Mutating a nanobody against a ParB/Sulfiredoxin domain-containing protein

The target is a ParB/Sulfiredoxin domain-containing protein from Alphaproteobacteria, and the binder is a nanobody. Residues are numbered sequentially along each chain as shown.

Target sequence: MATLPNLYPKFTEFNFYTMQDTAKQGRPEIISDYWYSIDWNVGELWNLDLPIVELPLVQLEWHLDVPVWPNEEGRPYAVTPRQVLEFPANHPTESERLRSASLAYPLEVFQNRGRLMILDGIHRLAKAHALGLEKIHVRHIPESAVRSTVY

Starting nanobody: QVQLQESGGGLVQAGGSLRLSCAVSGSISDINGMDWYRQAPGKQRELVASLYKSGITDYADSVKGRFTITRDNAKNTVYLQMNSLKPEDTAVYYCHALKVTIGPEVTDYNYWGQGTQVTVSS

Backbone model:
């Protein structure tokens, strides 16, 4: 296990690689409906010149109950952010990512299927919730930066 | 402006208990996180316990099951209950408060107390 300083821990937060490495079978329907009905490139989002705005945290808190994170054995779609927040000793990997997250960086959000979803920044949402913040910085990602994968 | 004042330190026999207090000037409801740190001679300061405004807590492995962080909003005070104390717990204990503001920029404000000595004799 690497022990080097993580100069940019937020970049591991941006990488959905754990969900991308998983088999389709066993994927919760909510993840399939929202995160697999569209496609996007996080690096391309960062190149967009978009305004940073404040958003009420409550509009994003539904993500706290979606099993977006792997468990400690590496099984995908196993752990919700709320579980990590409430039982950090059981989830040391995601707890450290959450603790290391920087709120100086806005979340990337997209209106999909009637809900505002996070394309990047779920660890930052979880941290903001723990801190009792009522709002958070976001960027609203335009339709032009996102491709539908449903035909 | 937030000021923190620790109390409750002292000398205790191994296996004993102490309760540390951190009195917060101003409104504790404006504080997003409260922590206890400790520093033993010749060692780096280490995080012992955290209490987030949401009520979520976290503990260092070395103190889990023995220490409990709590808050009393009416008294503007945070406590560290320390049970089953060991000589290894000997250190200066510091209270820390984090305030985060979301405006045009995100700003973190960090406040530290002066520390209180805990000495655990064998």
């Amino acid at each position: 296990m690497a022990t080097l300083p993580n100069l940019y821990p937020k970049f591991t937060e941006f990488n959905f690689y754990t969900m991308q490495d998983t088999a389709k079978q066993g994927r919760p329907e909510i993840i399939s409906d929202y995160w697999y009905s569209i496609d996007w490139n996080v690096g391309e989002l960062w190149n967009l010149d978009l305004p940073i705005v404040e958003l009420p945290l409550v509009q994003l808190e539904w993500h706290l109950d979606v099993p977006v994170w792997p468990n400690e054995e590496g099984r995908p779609y196993a752990v919700t952010p709320r579980q990590v927040l409430e039982f950090p000793a059981n989830h040391p990997t995601e707890s450290e990512r959450l603790r290391s997250a920087s709120l100086a960086y806005p979340l990337e959000v997209f209106q999909n299927r009637g809900r505002l979803m996070i394309l990047d920044g779920i660890h930052r949402l979880a941290k903001a919730h723990a801190l009792g913040l009522e709002k958070i910085h976001v960027r609203h990602i335009p339709e032009s930066a996102v491709r539908s994968t449903v035909y | 402006q937030v000021q923190l004042q620790e109390s409750g330190g002292g000398l205790v026999q191994a296996g004993g208990s102490l309760r540390l207090s951190c009195a917060v000037s101003g409104s504790i409801s404006d504080i997003n996180g409260m922590d206890w740190y400790r520093q033993a001679p010749g060692k780096q300061r280490e995080l012992v316990a955290s209490l987030y405004k949401s009520g979520i807590t976290d503990y260092a492995d070395s103190v889990k099951g023995r220490f409990t962080i709590t808050r009393d909003n009416a008294k503007n005070t945070v406590y560290l209950q320390m049970n089953s104390l060991k000589p290894e717990d000997t250190a200066v204990y510091y209270c820390h408060a984090l305030k985060v503001t979301i405006g045009p920029e995100v700003t973190d404000y960090n406040y530290w107390g002066q520390g209180t000595q805990v000495t655990v004799s064998s």

Everything reported here, the structures as well as the verdicts on binding, was computed from modelled complexes and the scores of their interfaces; none of it was measured in a laboratory.

The first candidate carried S54M, in CDR2. As a variant of the starting design, it was predicted to be a stronger binder of the target, and it became the best design so far. S54 sat against the target's A130, at the end of a helix. It hydrogen-bonded to A130 backbone to backbone, and its side chain made a further hydrogen bond to the backbone of the same residue. M54 kept the backbone pairing and gave up the side-chain bond, but it now lay against both A130 and the neighboring G132. The likely reason for the gain is size: a longer, greasy side chain covers more of this small-residue surface than serine can.

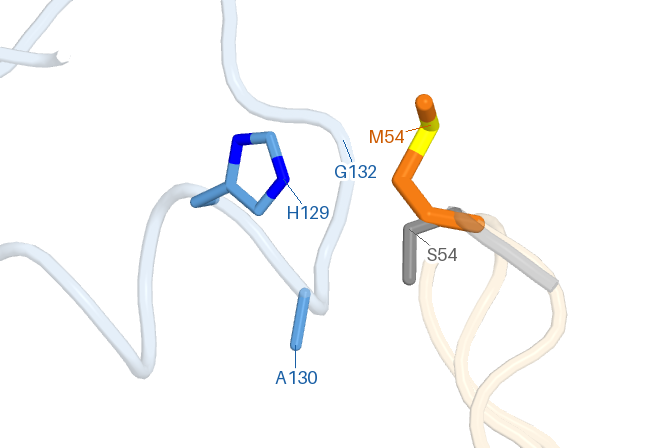
Close-up of S54M with the target's H129, A130 and G132; the old side chain is gray, the new one orange and the target's residues blue. Each close-up shows one of several predicted models, with close polar atoms joined by dashes; the description keeps to bonds found in a majority of the models.

Next came D35M, in CDR1. Bottom line on D35M: poorer predicted binding, so D35 stayed. In the best design so far, D35 reached the target's first residue, M1, resting against it and hydrogen-bonding to its backbone through the aspartate side chain. M35 had no lasting contact with the target at all. Elsewhere, the binder's M54 picked up some packing against the target's H129, but that did not make up the difference in the prediction. A plausible reading is that methionine, with no polar group to offer, could not replace the hydrogen bond that aspartate had made.

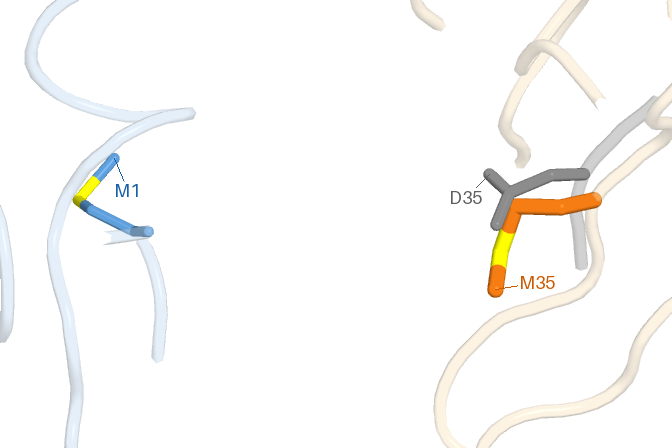
Close-up of D35M with the target's M1.

The following candidate combined four mutations: N32S in CDR1 with S50R, I56N and D58L in CDR2. With N32S + S50R + I56N + D58L, the association of this binder with the target seemed to deteriorate badly in the model, and the set was dropped. N32 had hydrogen-bonded to the backbone of the target's L131 while packing on it; S32 kept only the packing. S50 had grazed M1, whereas R50 grazed R99, another positive charge. I56 had covered L85 and A130; N56 held on to L85, with a new hydrogen bond to its backbone, but let go of A130. D58 had formed a salt bridge with R99 and packed on P88, while L58 merely leaned on R99. The I102 side chain also gained contact with I136. Lost polar partners and an arginine placed near an arginine probably all hurt, but the four changes cannot be separated.

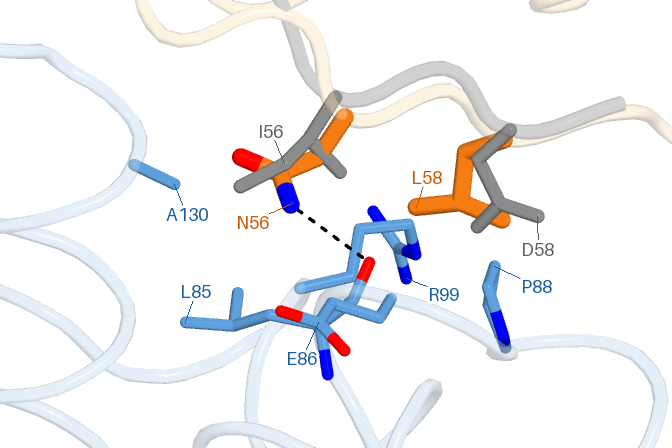
Close-up of I56N and D58L with the target's L85, E86, P88, R99 and A130.

Then I102V was tried, in CDR3. As a variant of the best design so far, it was predicted to be an equally effective binder, and the isoleucine was retained. I102 lay against L133 and K135 on the target, and its backbone hydrogen-bonded to K135. V102 preserved that backbone bond and the packing on K135 but lost the contact with L133. Valine is just one carbon shorter than isoleucine and equally greasy, which probably explains why so little changed.

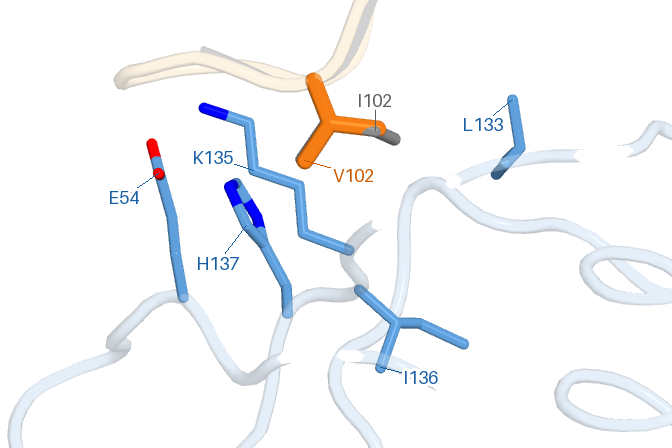
Close-up of I102V with the target's E54, L133, K135, I136 and H137.

D35G returned to the CDR1 position already tested with methionine. Bottom line on D35G: much poorer predicted binding, and again the aspartate was kept. The contacts told the same story as before. D35 had been hydrogen-bonded to the backbone of M1 and packed against it, and G35 made no steady contact with the target. Neither a bulky greasy residue nor the absence of a side chain stood in for aspartate here, which suggests that its polar, charged group was what mattered.

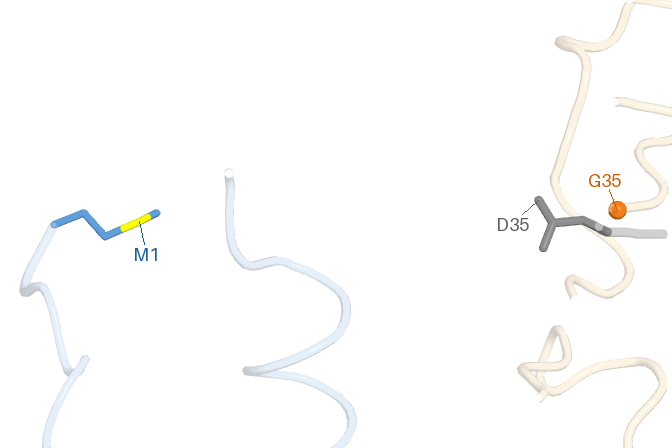
Close-up of D35G with the target's M1.

Another four-part candidate joined I56S, T57K and D58N in CDR2 to P104E in CDR3. With I56S + T57K + D58N + P104E, the association of this binder with the target seemed to improve in the model, and all four mutations were carried forward. I56 had packed on L85 and A130. S56 gave up A130 but stayed on L85 and hydrogen-bonded to its backbone. Position 57 only brushed P88, as threonine and as lysine alike. D58 lost its salt bridge with R99 and its packing on P88, leaving N58 in light contact with P88 and S95. P104 had touched E54 and H137 lightly, and E104 touched only H137. Elsewhere, V106 gained packing on A104. The new hydrogen bond from S56 may have helped, but the contacts do not show which mutation deserves the credit, or how the loss of a salt bridge was offset.

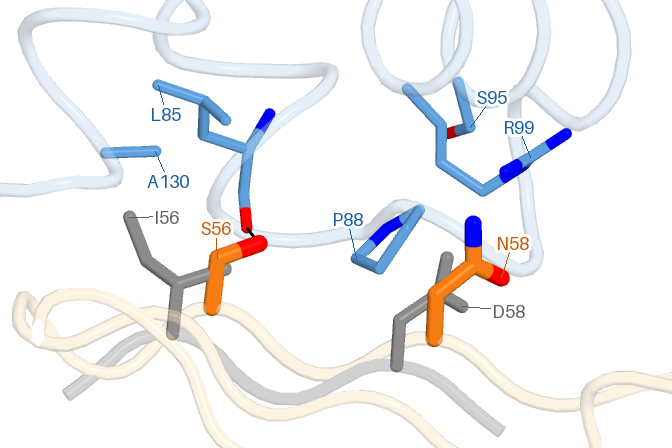
Close-up of I56S and D58N with the target's L85, P88, S95, R99 and A130.

The next set was G33V in CDR1, K53W and M54T in CDR2, and I102D in CDR3. As a variant of the best design so far, G33V + K53W + M54T + I102D was predicted to be a much weaker binder, and it was discarded. Before the change, G33 lightly touched L131. K53 packed on L131 and paired backbone to backbone with A130, M54 paired with A130 in the same way while covering A130 and G132, and I102 sat among L133, K135 and H137. For the variant, the modelling never settled on a trustworthy placement, so there are no new contacts to compare. One suspect is I102D, which would put a charged side chain where a greasy one had packed, but that remains a guess within a group of four.

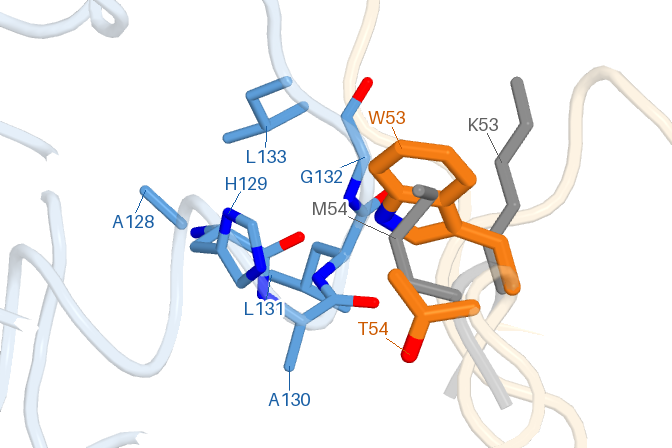
Close-up of M54T and K53W, with the variant laid onto the earlier design's pose, beside the target's A128, H129, A130, L131, G132 and L133.

Two CDR2 mutations followed together, Y52F and S56E. Bottom line on Y52F + S56E: poorer predicted binding, so Y52 and S56 remained. Y52 had packed on A130 and L131; F52 kept both and added R99. S56 had been on L85, hydrogen-bonded to its backbone. E56 left L85 for P88, with a hydrogen bond to S95 and a salt bridge to R99, and N58 also came to rest on R99. On paper the variant gained contacts, including a pairing of opposite charges, so the contacts do not explain the decline.

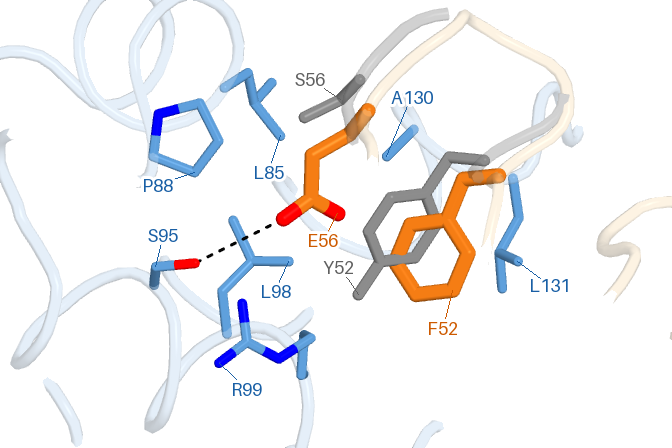
Close-up of Y52F and S56E with the target's L85, P88, S95, L98, R99, A130 and L131.

G33D put an acidic residue into CDR1. With G33D, the association of this binder with the target seemed to hold in the model, and glycine was kept. G33 barely met L131, and D33 did no more. The one other change was that Y52 now packed on L98. Because the position was so lightly engaged either way, it is unsurprising that the new charge had little visible effect.

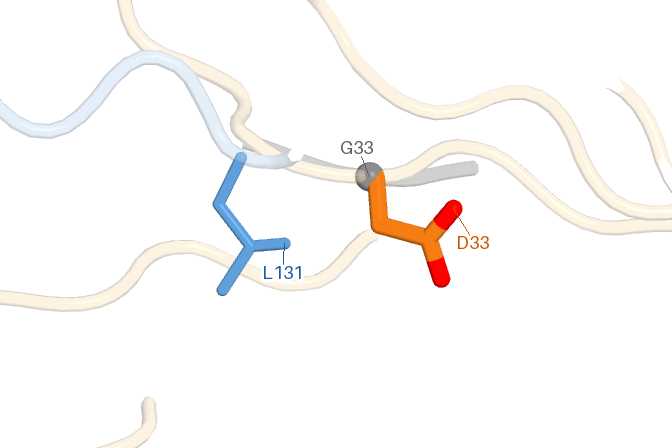
Close-up of G33D with the target's L131.

In CDR3, E105T and V106N were made together. As a variant of the best design so far, E105T + V106N was predicted to be a much weaker binder, and neither mutation was kept. E105 had only skimmed H137, and T105 lost even that. V106 had packed on L103, A104 and H137. N106 kept its packing on H137 and added hydrogen bonds to H137 and to the backbone of L103, but it no longer packed on L103 or A104. Swapping a greasy side chain for a polar one in a greasy pocket is the likelier culprit, although this pair alone cannot prove it.

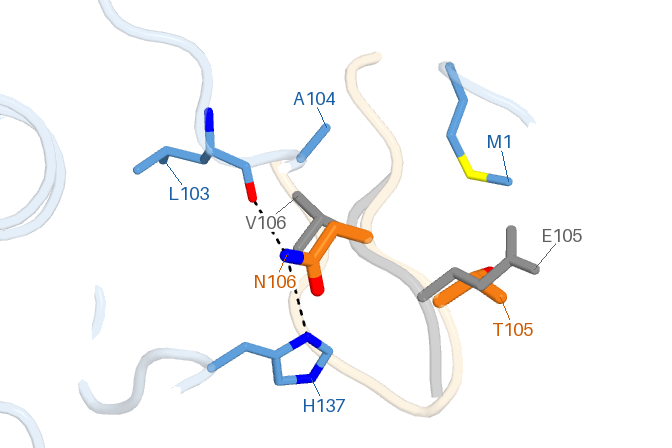
Close-up of V106N and E105T with the target's M1, L103, A104 and H137.

Position 33 came up again, this time as G33L in CDR1 alongside K57R in CDR2. Bottom line on G33L + K57R: improved predicted binding, and the pair became part of the best design so far. Neither new side chain did much directly. L33 lightly touched R99 as well as L131, and R57 brushed P88 just as K57 had. The larger change was around the target's R99: the binder's D35 now formed a salt bridge with it, Y37 hydrogen-bonded to it, and L47 packed on it, the last two being framework residues. Opposite charges meeting at D35 and R99 probably contributed, but which of the two mutations brought this about is not clear.

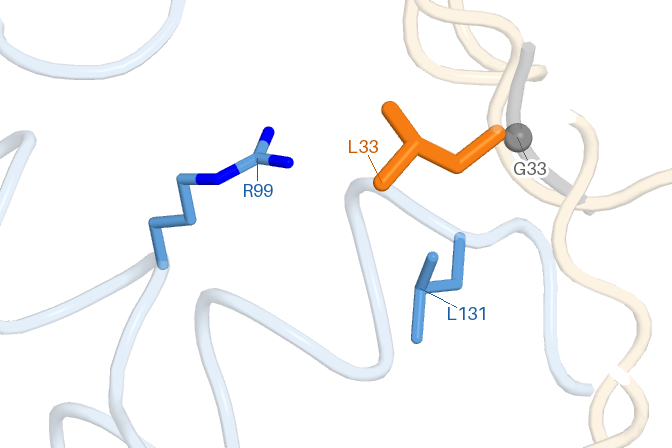
Close-up of G33L with the target's R99 and L131.

G103S was a small change in CDR3. With G103S, the association of this binder with the target seemed to hold in the model, and glycine stayed. G103 had hydrogen-bonded to H137 through its backbone, and S103 did the same. Since the contact belongs to the backbone, a small new side chain would be expected to matter little.

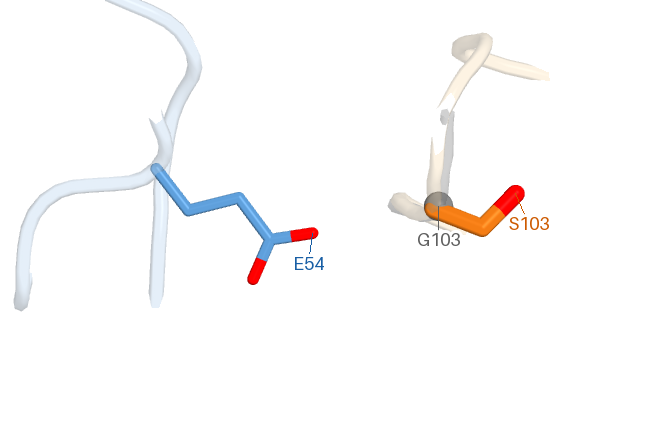
Close-up of G103S with the target's E54.

E105H revisited CDR3 with a single mutation. As a variant of the best design so far, it was predicted to be an equally effective binder, and the glutamate was kept. E105 and H105 both just touched H137. A side chain with so little contact probably has little to lose. This also makes E105T a less likely cause of the earlier drop with V106N, though threonine was never tried alone.

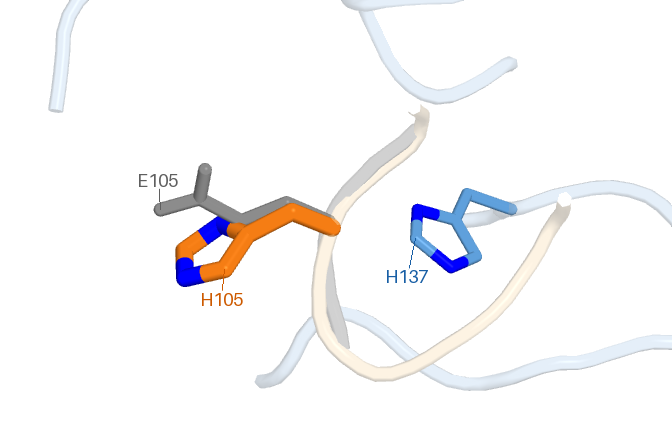
Close-up of E105H with the target's H137.

A further group of four joined N32T and L33R in CDR1, Y52F in CDR2 and V106I in CDR3. Bottom line on N32T + L33R + Y52F + V106I: much poorer predicted binding, and all four were rejected. N32 had hydrogen-bonded to the backbone of L131 and packed on it, and L33 had lightly touched R99 and L131. Y52 had packed on L98, A130 and L131, while V106 had covered L103, A104 and H137. The model gave no reliable placement for the variant, so its contacts cannot be read. L33R would bring a positive charge close to the target's own R99, a reasonable suspect, but no single mutation can be blamed.

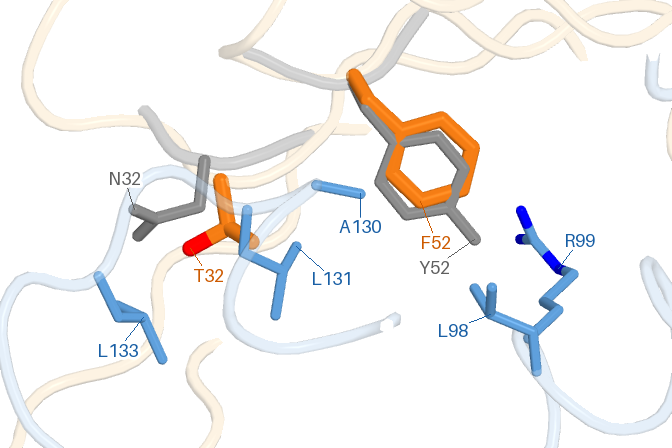
Close-up of Y52F and N32T, with the variant laid onto the earlier design's pose, beside the target's L98, R99, A130, L131 and L133.

K53I, in CDR2, exchanged a charged residue for a greasy one. With K53I, the association of this binder with the target seemed to hold in the model, and lysine was kept. K53 had paired backbone to backbone with A130. I53 lost that pairing but packed on L131. The greasy contact may have paid for the missing hydrogen bond.

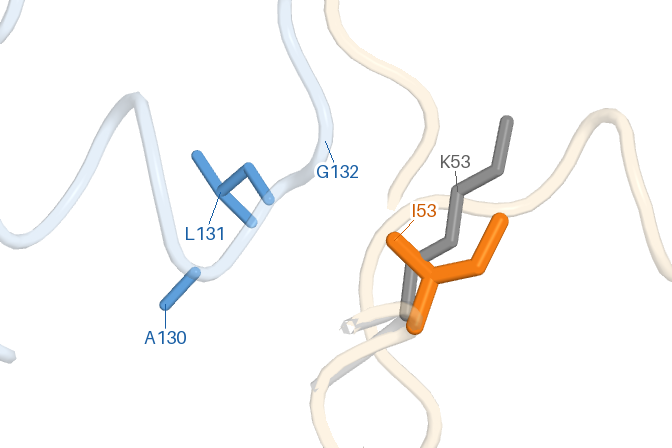
Close-up of K53I with the target's A130, L131 and G132.

The best design overall was therefore the one carrying G33L, S54M, I56S, T57R, D58N and P104E, predicted to bind far better than the starting nanobody.

Final nanobody: QVQLQESGGGLVQAGGSLRLSCAVSGSISDINLMDWYRQAPGKQRELVASLYKMGSRNYADSVKGRFTITRDNAKNTVYLQMNSLKPEDTAVYYCHALKVTIGEEVTDYNYWGQGTQVTVSS

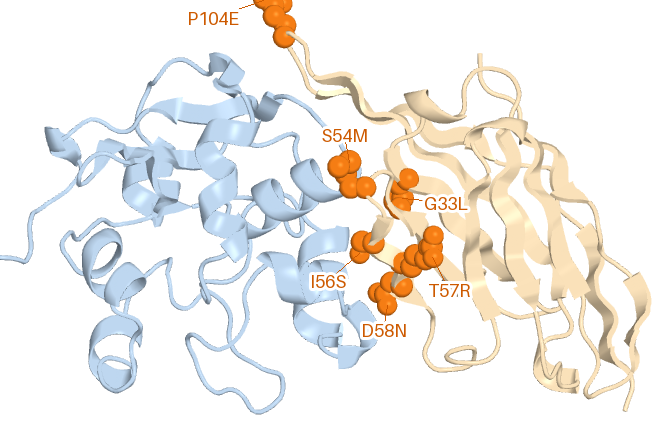
The whole final complex, with the target in pale blue, the binder in pale orange and the side chains that differ from the start shown as orange spheres.

What does this target want from a binder? The predictions favor a greasy side chain at position 54, where methionine covers A130 and G132. They also favor greasy residues in CDR3: isoleucine or valine at 102, against L133 and K135, and valine at 106, in the pocket formed by L103, A104 and H137. Asparagine at 106 came with a steep drop, though never on its own.

Position 35 calls most clearly for aspartate. Both replacements tried alone were predicted to be worse, and in the final model D35 pairs with R99. That arginine is best met with acidic or hydrogen-bonding groups, and bringing more positive charge near it looks risky. Yet a salt bridge to R99 is no guarantee: the design improved when D58 gave its up, and declined when E56 gained one.

N32 and Y52 both sit on L131 and are sensibly left alone, although their replacements were tested only in company. Serine at 56, bonded to the backbone of L85, belongs to the best design, but its own share is unproven, as is that of leucine at 33. Positions 103 and 105 tolerated the single changes tried, and so did 53, which makes them better places to vary for other reasons than to look for tighter predicted binding.